Antibody substitutions against a bacterial acylphosphatase

The surface this antibody Fv covers on acylphosphatase from the Terrabacteria group spans one face of a helix, the neighbouring beta strands and a loop near the C-terminus. It mixes valines and prolines with histidines and charged side chains. All structures and effects described here come from computation, and none has been measured.

The target sequence is MEAVHLLVSGTVQGVGYRAACRRAAESAGATGWVRNLDDGRVEAVVAGSREAVEAMVVWCHEGPRAAVVDRVEAAPLDAPPPGLADRFEVR

The starting Fv is VH: QVQLVQSGAEVKKPGASVKVSCKASGYNFTNSFIHWVRQAPGQGLEWMGYILPKSGFVEYNQKFKDRVTMTRDTSTSTVYMELSSLRSEDTAVYYCARRGILQPEFYYWGQGTLVTVSS VL: DVVMTQSPLSLPVTLGQPASISCRSSQSLEKYYSKSYLHWFQQRPGQSPRRLIYKVSNRDSGVPDRFSGSGSGTDFTLKISRVEAEDVGVYYCSQVLNNLLTFGGGTKVEIK

Predicted structure:
């Protein structure tokens, strides 16, 4: 099991990013969550198989069609955070 | 085995551009980042930026952002770094380096490409 | 932006003696549940850099056990317990937090 913490900068709020992120996570078989931050970034934690987590990191560099991603800050975690739901959440 | 093979050495005049290639083999080209790092003679390593070959997404060191362009050709598994408006201070060995999507993946380095900028 | 500061810049060492290299980051490299993504690279004369240590203290495959890494937060150390002739070169710390690759200024290890 792999896990990553992500911070996504750019025109990433108000463009359907969180909903698209959940759909991508469900398609990849990843769990975790995504939320908007007050500073305009999107924050996510993604957990799952190595393939699922890698696919989500790649996806986050692109986002939905309306998004303009400027930077993705990715920090691999030593273990999935405790208390993650069994499916990916928008928070 | 992962290999990164770079194009050969180049000599350029100030004001010109250079485009260095880095051909990848031995892994899924779309499943990694490629970073570019340079080293001026007698100096340390200086990060220039990275490309994500799957999408073409790039992020550049602000020092170079107005002069550097990174691209890729997925059909040949090759990334390119182009540096324009060359100055003598751009004389360096330019390296490509592979990093996996998740840390702590292996870093594999190309052999380096010497670019000499002289009058 | 994270700045990595190494000391010393030059480290002449007698063969068989220990060497110690310090690396300091301008901000903590620890975030959420993760450990610091602080790596050490060796560059022998005329060669491309080679990773020695990843995630502070983990030796890469084929790296002799005389190399060890330690530290946390902002302060990190690479030690060579007994310097051998093949250890000559420049050592760089680096970090890959936030997808950005930042290097320290390097420490040149020489046999005196």

Numbering runs sequentially along each chain. Binder residues are marked HC for heavy chain or LC for light chain, and unmarked residues are the target's. At the start, HC covers the helix around E54, V58 and H61 and reaches the strand at V69 to R71. LC follows that strand into the loop at L77 and D78. Each design is built on and compared with the baseline, the best design so far.

Design 1 makes HC F57→N, LC Y32→V and LC Y33→W. HC F57 rests on H61, V69 and D70, LC Y32 lies against H5 and hydrogen-bonds to E43, and LC Y33 covers L77 and P81. Scoring these substitutions suggests much poorer binding. HC N57 hydrogen-bonds to the backbone of H61 and V69, LC V32 makes no lasting contact, and LC W33 meets H5, V45 and L77. The new polar bonds may be poor payment for lost aromatic packing.

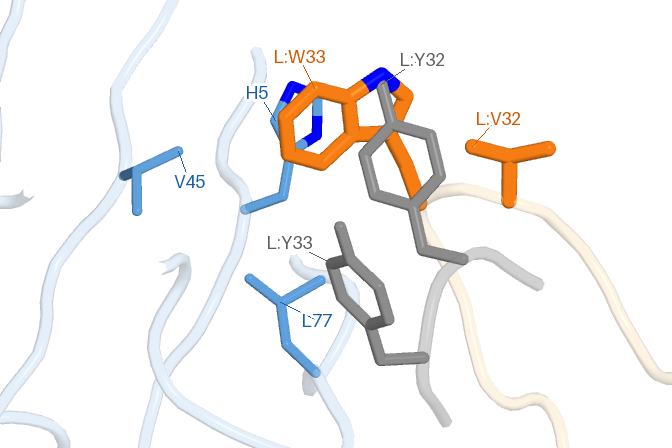
LC Y33→W and LC Y32→V near target H5, V45 and L77, with the old binder overlaid on the new pose, old side chains gray, new ones orange and target residues blue. The close-ups each come from a single predicted structure, whose polar contacts are dashed; some don't hold up in repeat predictions, and the text doesn't count them.

Design 2 makes HC N31→G, HC Q103→E and LC Y37→F. HC N31 grazes E54, HC Q103 grazes P76, and LC Y37 both packs against P76 and hydrogen-bonds to its backbone. This variant shows better predicted binding and becomes the baseline. LC F37 keeps the proline contact without the hydroxyl, so that hydrogen bond appears dispensable. HC G31 sits clear of the target and HC E103 still only brushes P76, leaving the gain unexplained by the contacts.

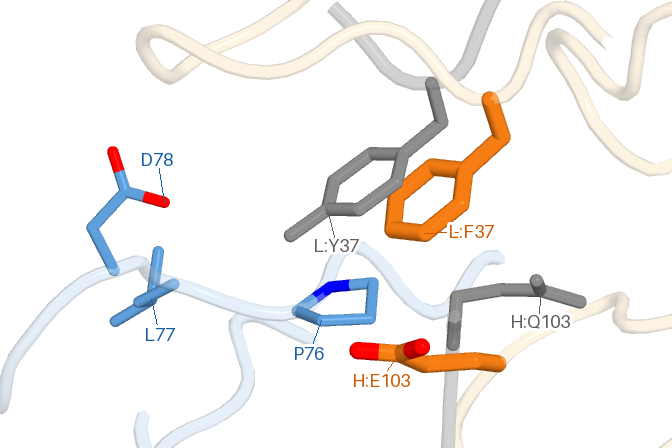
LC Y37→F and HC Q103→E beside target P76, L77 and D78.

Design 3 makes LC Y32→F, LC Y33→F and LC K35→R. In the baseline, LC Y32 touches H5 and L7, LC Y33 touches L77, and LC K35 lies along D78. With these substitutions, the binder is expected to bind about equally well, and the baseline stands. LC R35 forms a salt bridge with D78, while LC F33 stays on L77 and adds a backbone hydrogen bond to D78. However, LC F32 loses steady contact and HC L102 leaves P76, so gains and losses may cancel.

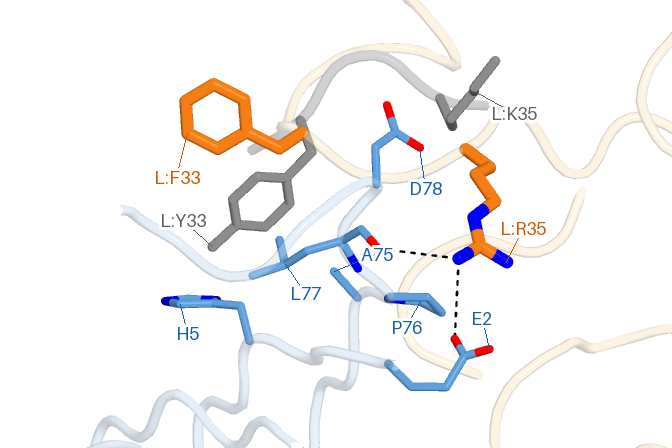
LC Y33→F and LC K35→R with target E2, H5 and A75 through D78.

Design 4 makes HC L52→R and LC S34→F. HC L52 sits on V58 and H61, and LC S34 only skims D78. For predicted binding, the pair is very harmful and is dropped. The binder adopts a different pose, with HC R52 bonded to the V69 backbone and LC F34 far from the loop, against E54. A charge over the nonpolar V58 or extra bulk beside the loop could each upset the original fit.

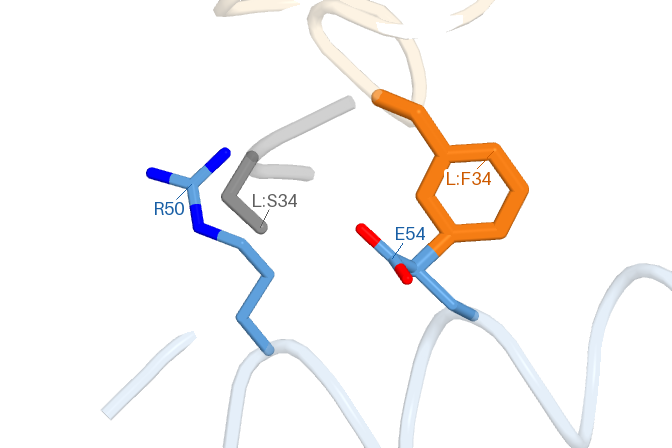
LC S34→F near target R50 and E54, with the old binder overlaid on the new pose.

Design 5 makes LC Y33→F and LC N99→I. LC Y33 rests on L77, while LC N99 hydrogen-bonds to the V72 backbone and touches E73. For this variant, modelled binding improves, and both substitutions enter the baseline. LC F33 stays on L77, LC I99 settles against V72 and A74, and HC Y50 gains a hydrogen bond to H61. Isoleucine plausibly suits this nonpolar stretch of strand better than an amide does, though the two substitutions are not separated here.

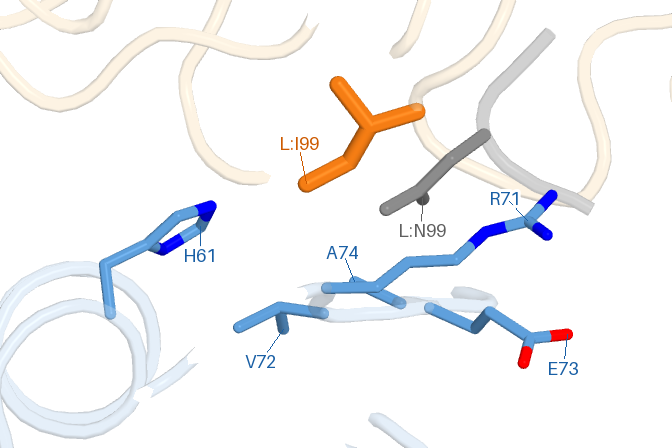
LC N99→I with target H61 and R71 through A74.

Design 6 makes HC I101→V, LC F33→G and LC I99→G. HC I101 covers E54, V57 and V58, LC F33 covers L77, and LC I99 covers V72 and A74. The computed verdict is greatly reduced binding, so the baseline holds. HC V101 keeps the same partners, but LC G33 merely brushes D78 and LC G99 has no stable contact. The pose shifts, parting HC Y50 from H61 and HC L102 from P76. Removing two hydrophobic side chains, and probably loosening their loops, is the likeliest cause.

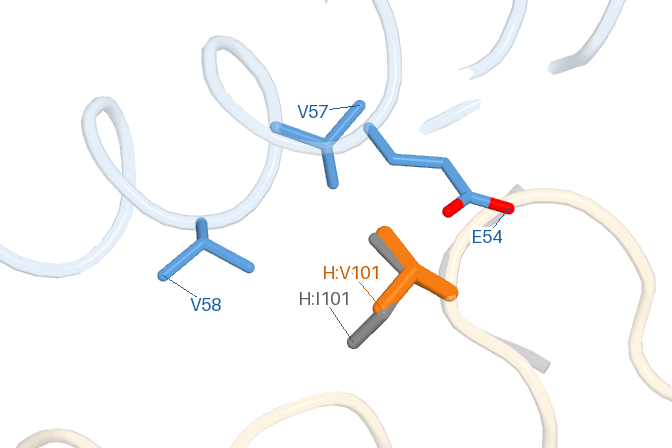
HC I101→V against target E54, V57 and V58.

Design 7 makes HC F57→I, LC S34→Y and LC L100→V. HC F57 spans H61, V69 and D70, whereas LC S34 and LC L100 lightly touch D78 and R71, respectively. Scoring the set suggests much poorer binding, and it is discarded. No reliable pose emerges, so there are no new contacts to read. The design does share the loss of the HC F57 ring with design 1, and an aromatic at LC 34 with design 4.

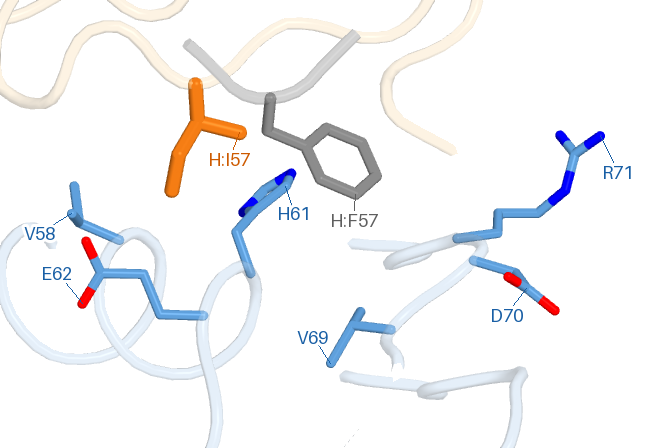
HC F57→I with target V58, H61, E62, V69, D70 and R71.

Design 8 makes HC S55→N and HC I101→V. HC S55 has no steady partner, and HC I101 lies on E54, V57 and V58. The variant shows poorer predicted binding and is not kept. HC N55 just reaches H61 and E62. HC V101 bonds to E54 through its backbone and packs against V57, A74 and P76, leaving V58. HC F33 picks up V57 and V58, and HC K54 trades V58 for a salt bridge with E62, but packing of HC E59 on R71 and HC L102 on V4 is lost. The rearranged heavy chain seems to fit less well despite its new bonds.

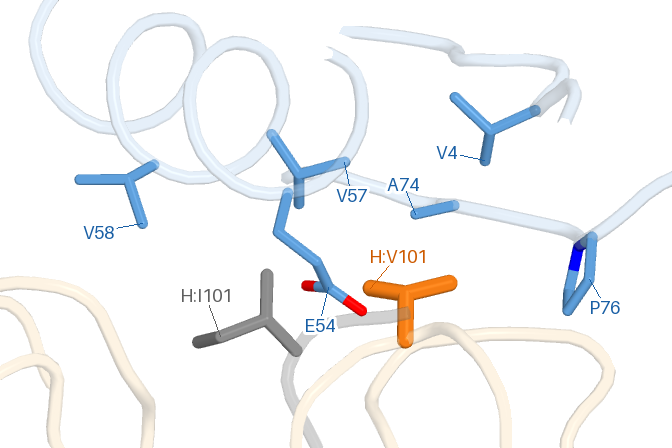
HC I101→V among target V4, E54, V57, V58, A74 and P76.

Design 9 makes HC E59→W, HC I101→Y and LC F33→Y. HC E59 forms a salt bridge with R71, HC I101 sits on the helix, and LC F33 rests on L77. If these substitutions are made, the binder is predicted to bind far worse, so they are set aside. HC W59 touches R71 but cannot pair with its charge, and LC Y33 moves to P76. HC Y101 reaches V4, V57, A74 and P76 and bonds to the A74 backbone, while HC L102 leaves V4 for R50. The lost charge pair and a ring that displaces its neighbour may both contribute.

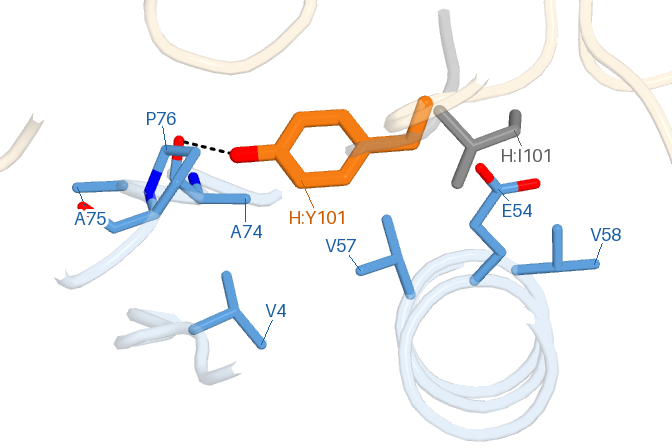
HC I101→Y among target V4, E54, V57, V58 and A74 through P76.

Design 10 makes HC E103→Q and LC I99→N, restoring two starting residues. HC E103 grazes R50, and LC I99 packs against V72 and A74. For modelled binding, the reversal is harmful, and the baseline is retained. HC Q103 brushes P76, LC N99 hydrogen-bonds to H61 and the V72 backbone, and HC Y50 loses its own bond to H61. This agrees with design 5 in favoring nonpolar packing at LC 99, although losing a negative charge near R50 could also matter.

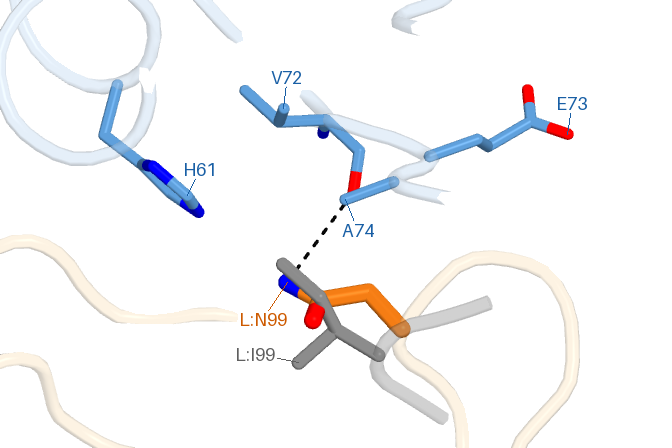
LC I99→N beside target H61, V72, E73 and A74.

Design 11 makes HC Y50→T, LC L97→I and LC I99→M. HC Y50 hydrogen-bonds to H61, LC L97 skims A74 and A75, and LC I99 lies on V72 and A74. For this variant, predicted binding deteriorates sharply, and nothing is carried forward. HC T50 and LC I97 make no lasting contact, and LC M99 only brushes H61. HC F57 gains R71, but packing of HC E59 on R71 and HC L102 on P76 disappears. Threonine is probably too short to reach H61, and hydrophobicity alone may not suffice at LC 99.

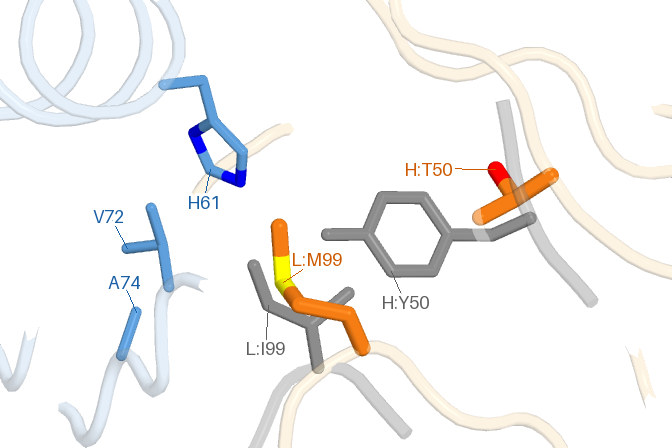
LC I99→M and HC Y50→T near target H61, V72 and A74.

Design 12 makes HC F57→L, HC I101→Y and LC Y32→F. HC F57 covers H61, V69 and D70, HC I101 covers E54, V57 and V58, and LC Y32 now only grazes L77. The computed verdict is greatly reduced binding, leaving the baseline in place. The model finds no dependable pose. LC Y32→F was tolerated within design 3, so suspicion falls on the HC substitutions.

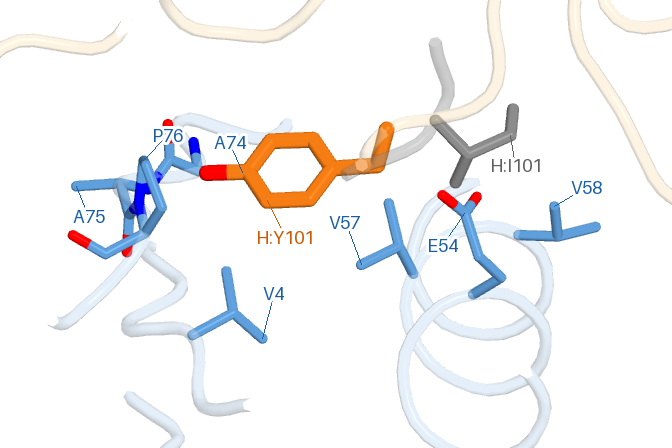
HC I101→Y with target V4, E54, V57, V58 and A74 through P76.

Design 13 makes HC S32→Y, LC K31→Y and LC Y32→L. HC S32 has no steady contact, while LC K31 and LC Y32 make glancing contact with H5 and L77, respectively. Scoring these substitutions suggests better binding, and all three join the baseline. LC Y31 packs against H5 and hydrogen-bonds to it, LC L32 fits against H5 and L77, and LC F33 gains P81. HC Y32 stays off the target, so the gain probably comes from the LC pair covering the histidine and leucine more closely.

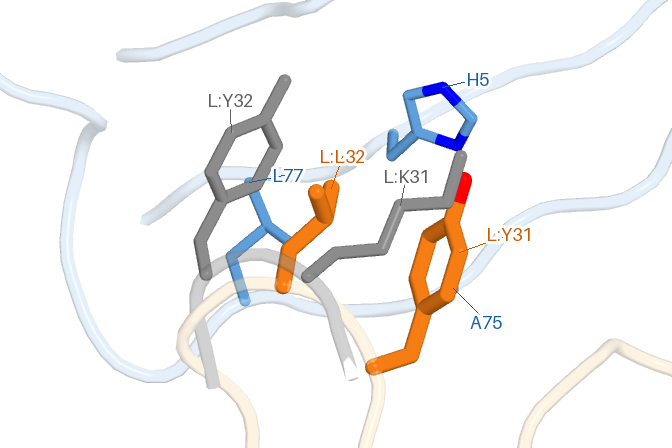
LC K31→Y and LC Y32→L near target H5, A75 and L77, with the old binder overlaid on the new pose.

Design 14 makes HC S55→N, HC G100→R and HC I101→V. HC S55 now touches E62, HC G100 has no stable partner, and HC I101 remains on E54, V57 and V58. The variant shows poorer predicted binding and is not adopted. HC N55 bonds to the H61 backbone, and HC R100 forms a salt bridge with E51 and touches E54. As in design 8, HC V101 leaves V58 for A74 and P76, and HC L102 loses V4. The added polar bonds apparently do not offset this repacking.

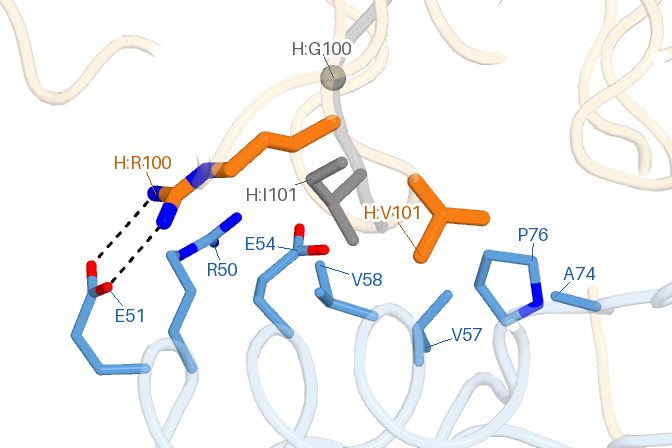
HC I101→V and HC G100→R with target R50, E51, E54, V57, V58, A74 and P76.

Design 15 makes HC S55→N and LC I99→N. HC S55 rests on E62, and LC I99 on V72 and A74. With this pair, the binder is expected to bind worse, and the baseline stays. HC N55 only skims V58, H61 and E62, and LC N99 again trades packing for a bond to the V72 backbone. LC K35 gains contacts at P76 and L77, but LC Y31 loses H5 and LC F33 loses P81, suggesting that the effect spreads along the light chain.

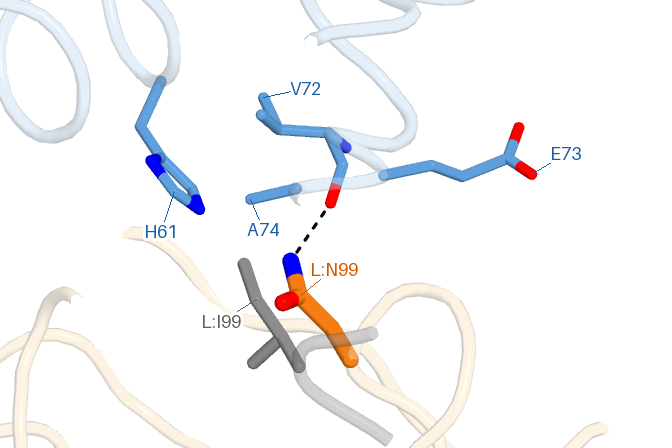
LC I99→N with target H61, V72, E73 and A74.

Design 13 is the best overall, with a confidently modelled interface and far better predicted binding than the start. It carries HC N31→G, S32→Y and Q103→E, and LC K31→Y, Y32→L, Y33→F, Y37→F and N99→I.

Its sequence is VH: QVQLVQSGAEVKKPGASVKVSCKASGYNFTGYFIHWVRQAPGQGLEWMGYILPKSGFVEYNQKFKDRVTMTRDTSTSTVYMELSSLRSEDTAVYYCARRGILEPEFYYWGQGTLVTVSS VL: DVVMTQSPLSLPVTLGQPASISCRSSQSLEYLFSKSFLHWFQQRPGQSPRRLIYKVSNRDSGVPDRFSGSGSGTDFTLKISRVEAEDVGVYYCSQVLNILLTFGGGTKVEIK

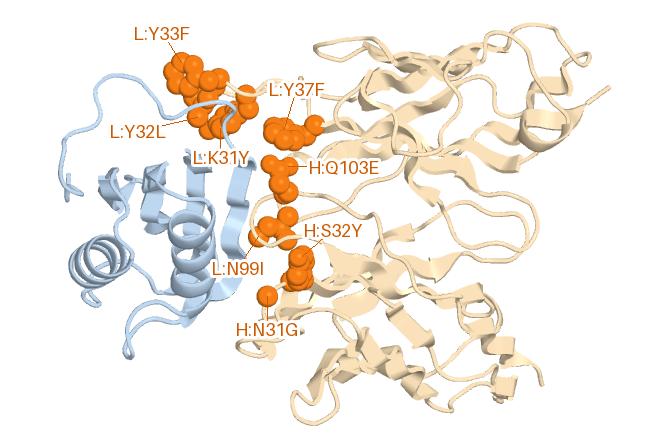
The whole final complex, with the target pale blue, the binder pale orange and side chains that differ from the start as orange spheres.

The predictions favor close, largely nonpolar packing on this target, though every preference is inferred from substitutions made in groups. On the helix side, they favor aliphatic HC L52, I101 and L102 around V57, V58 and V4, and the ring of HC F57 across H61, V69 and D70. The polar partners to keep are HC Y50 for H61 and HC E59 for R71. Along the strands and loop, they favor branched LC I99 on V72 and A74, LC F37 on P76, LC Y31 and L32 around H5 and L77, and LC F33 near P81 and P82.

They weigh against replacing HC F57, shrinking or enlarging HC I101, and placing arginine at HC 52, asparagine at HC 55, an aromatic at LC 34, or glycine at LC 33 or 99. Above all, they discourage giving up established packing for a new hydrogen bond or salt bridge.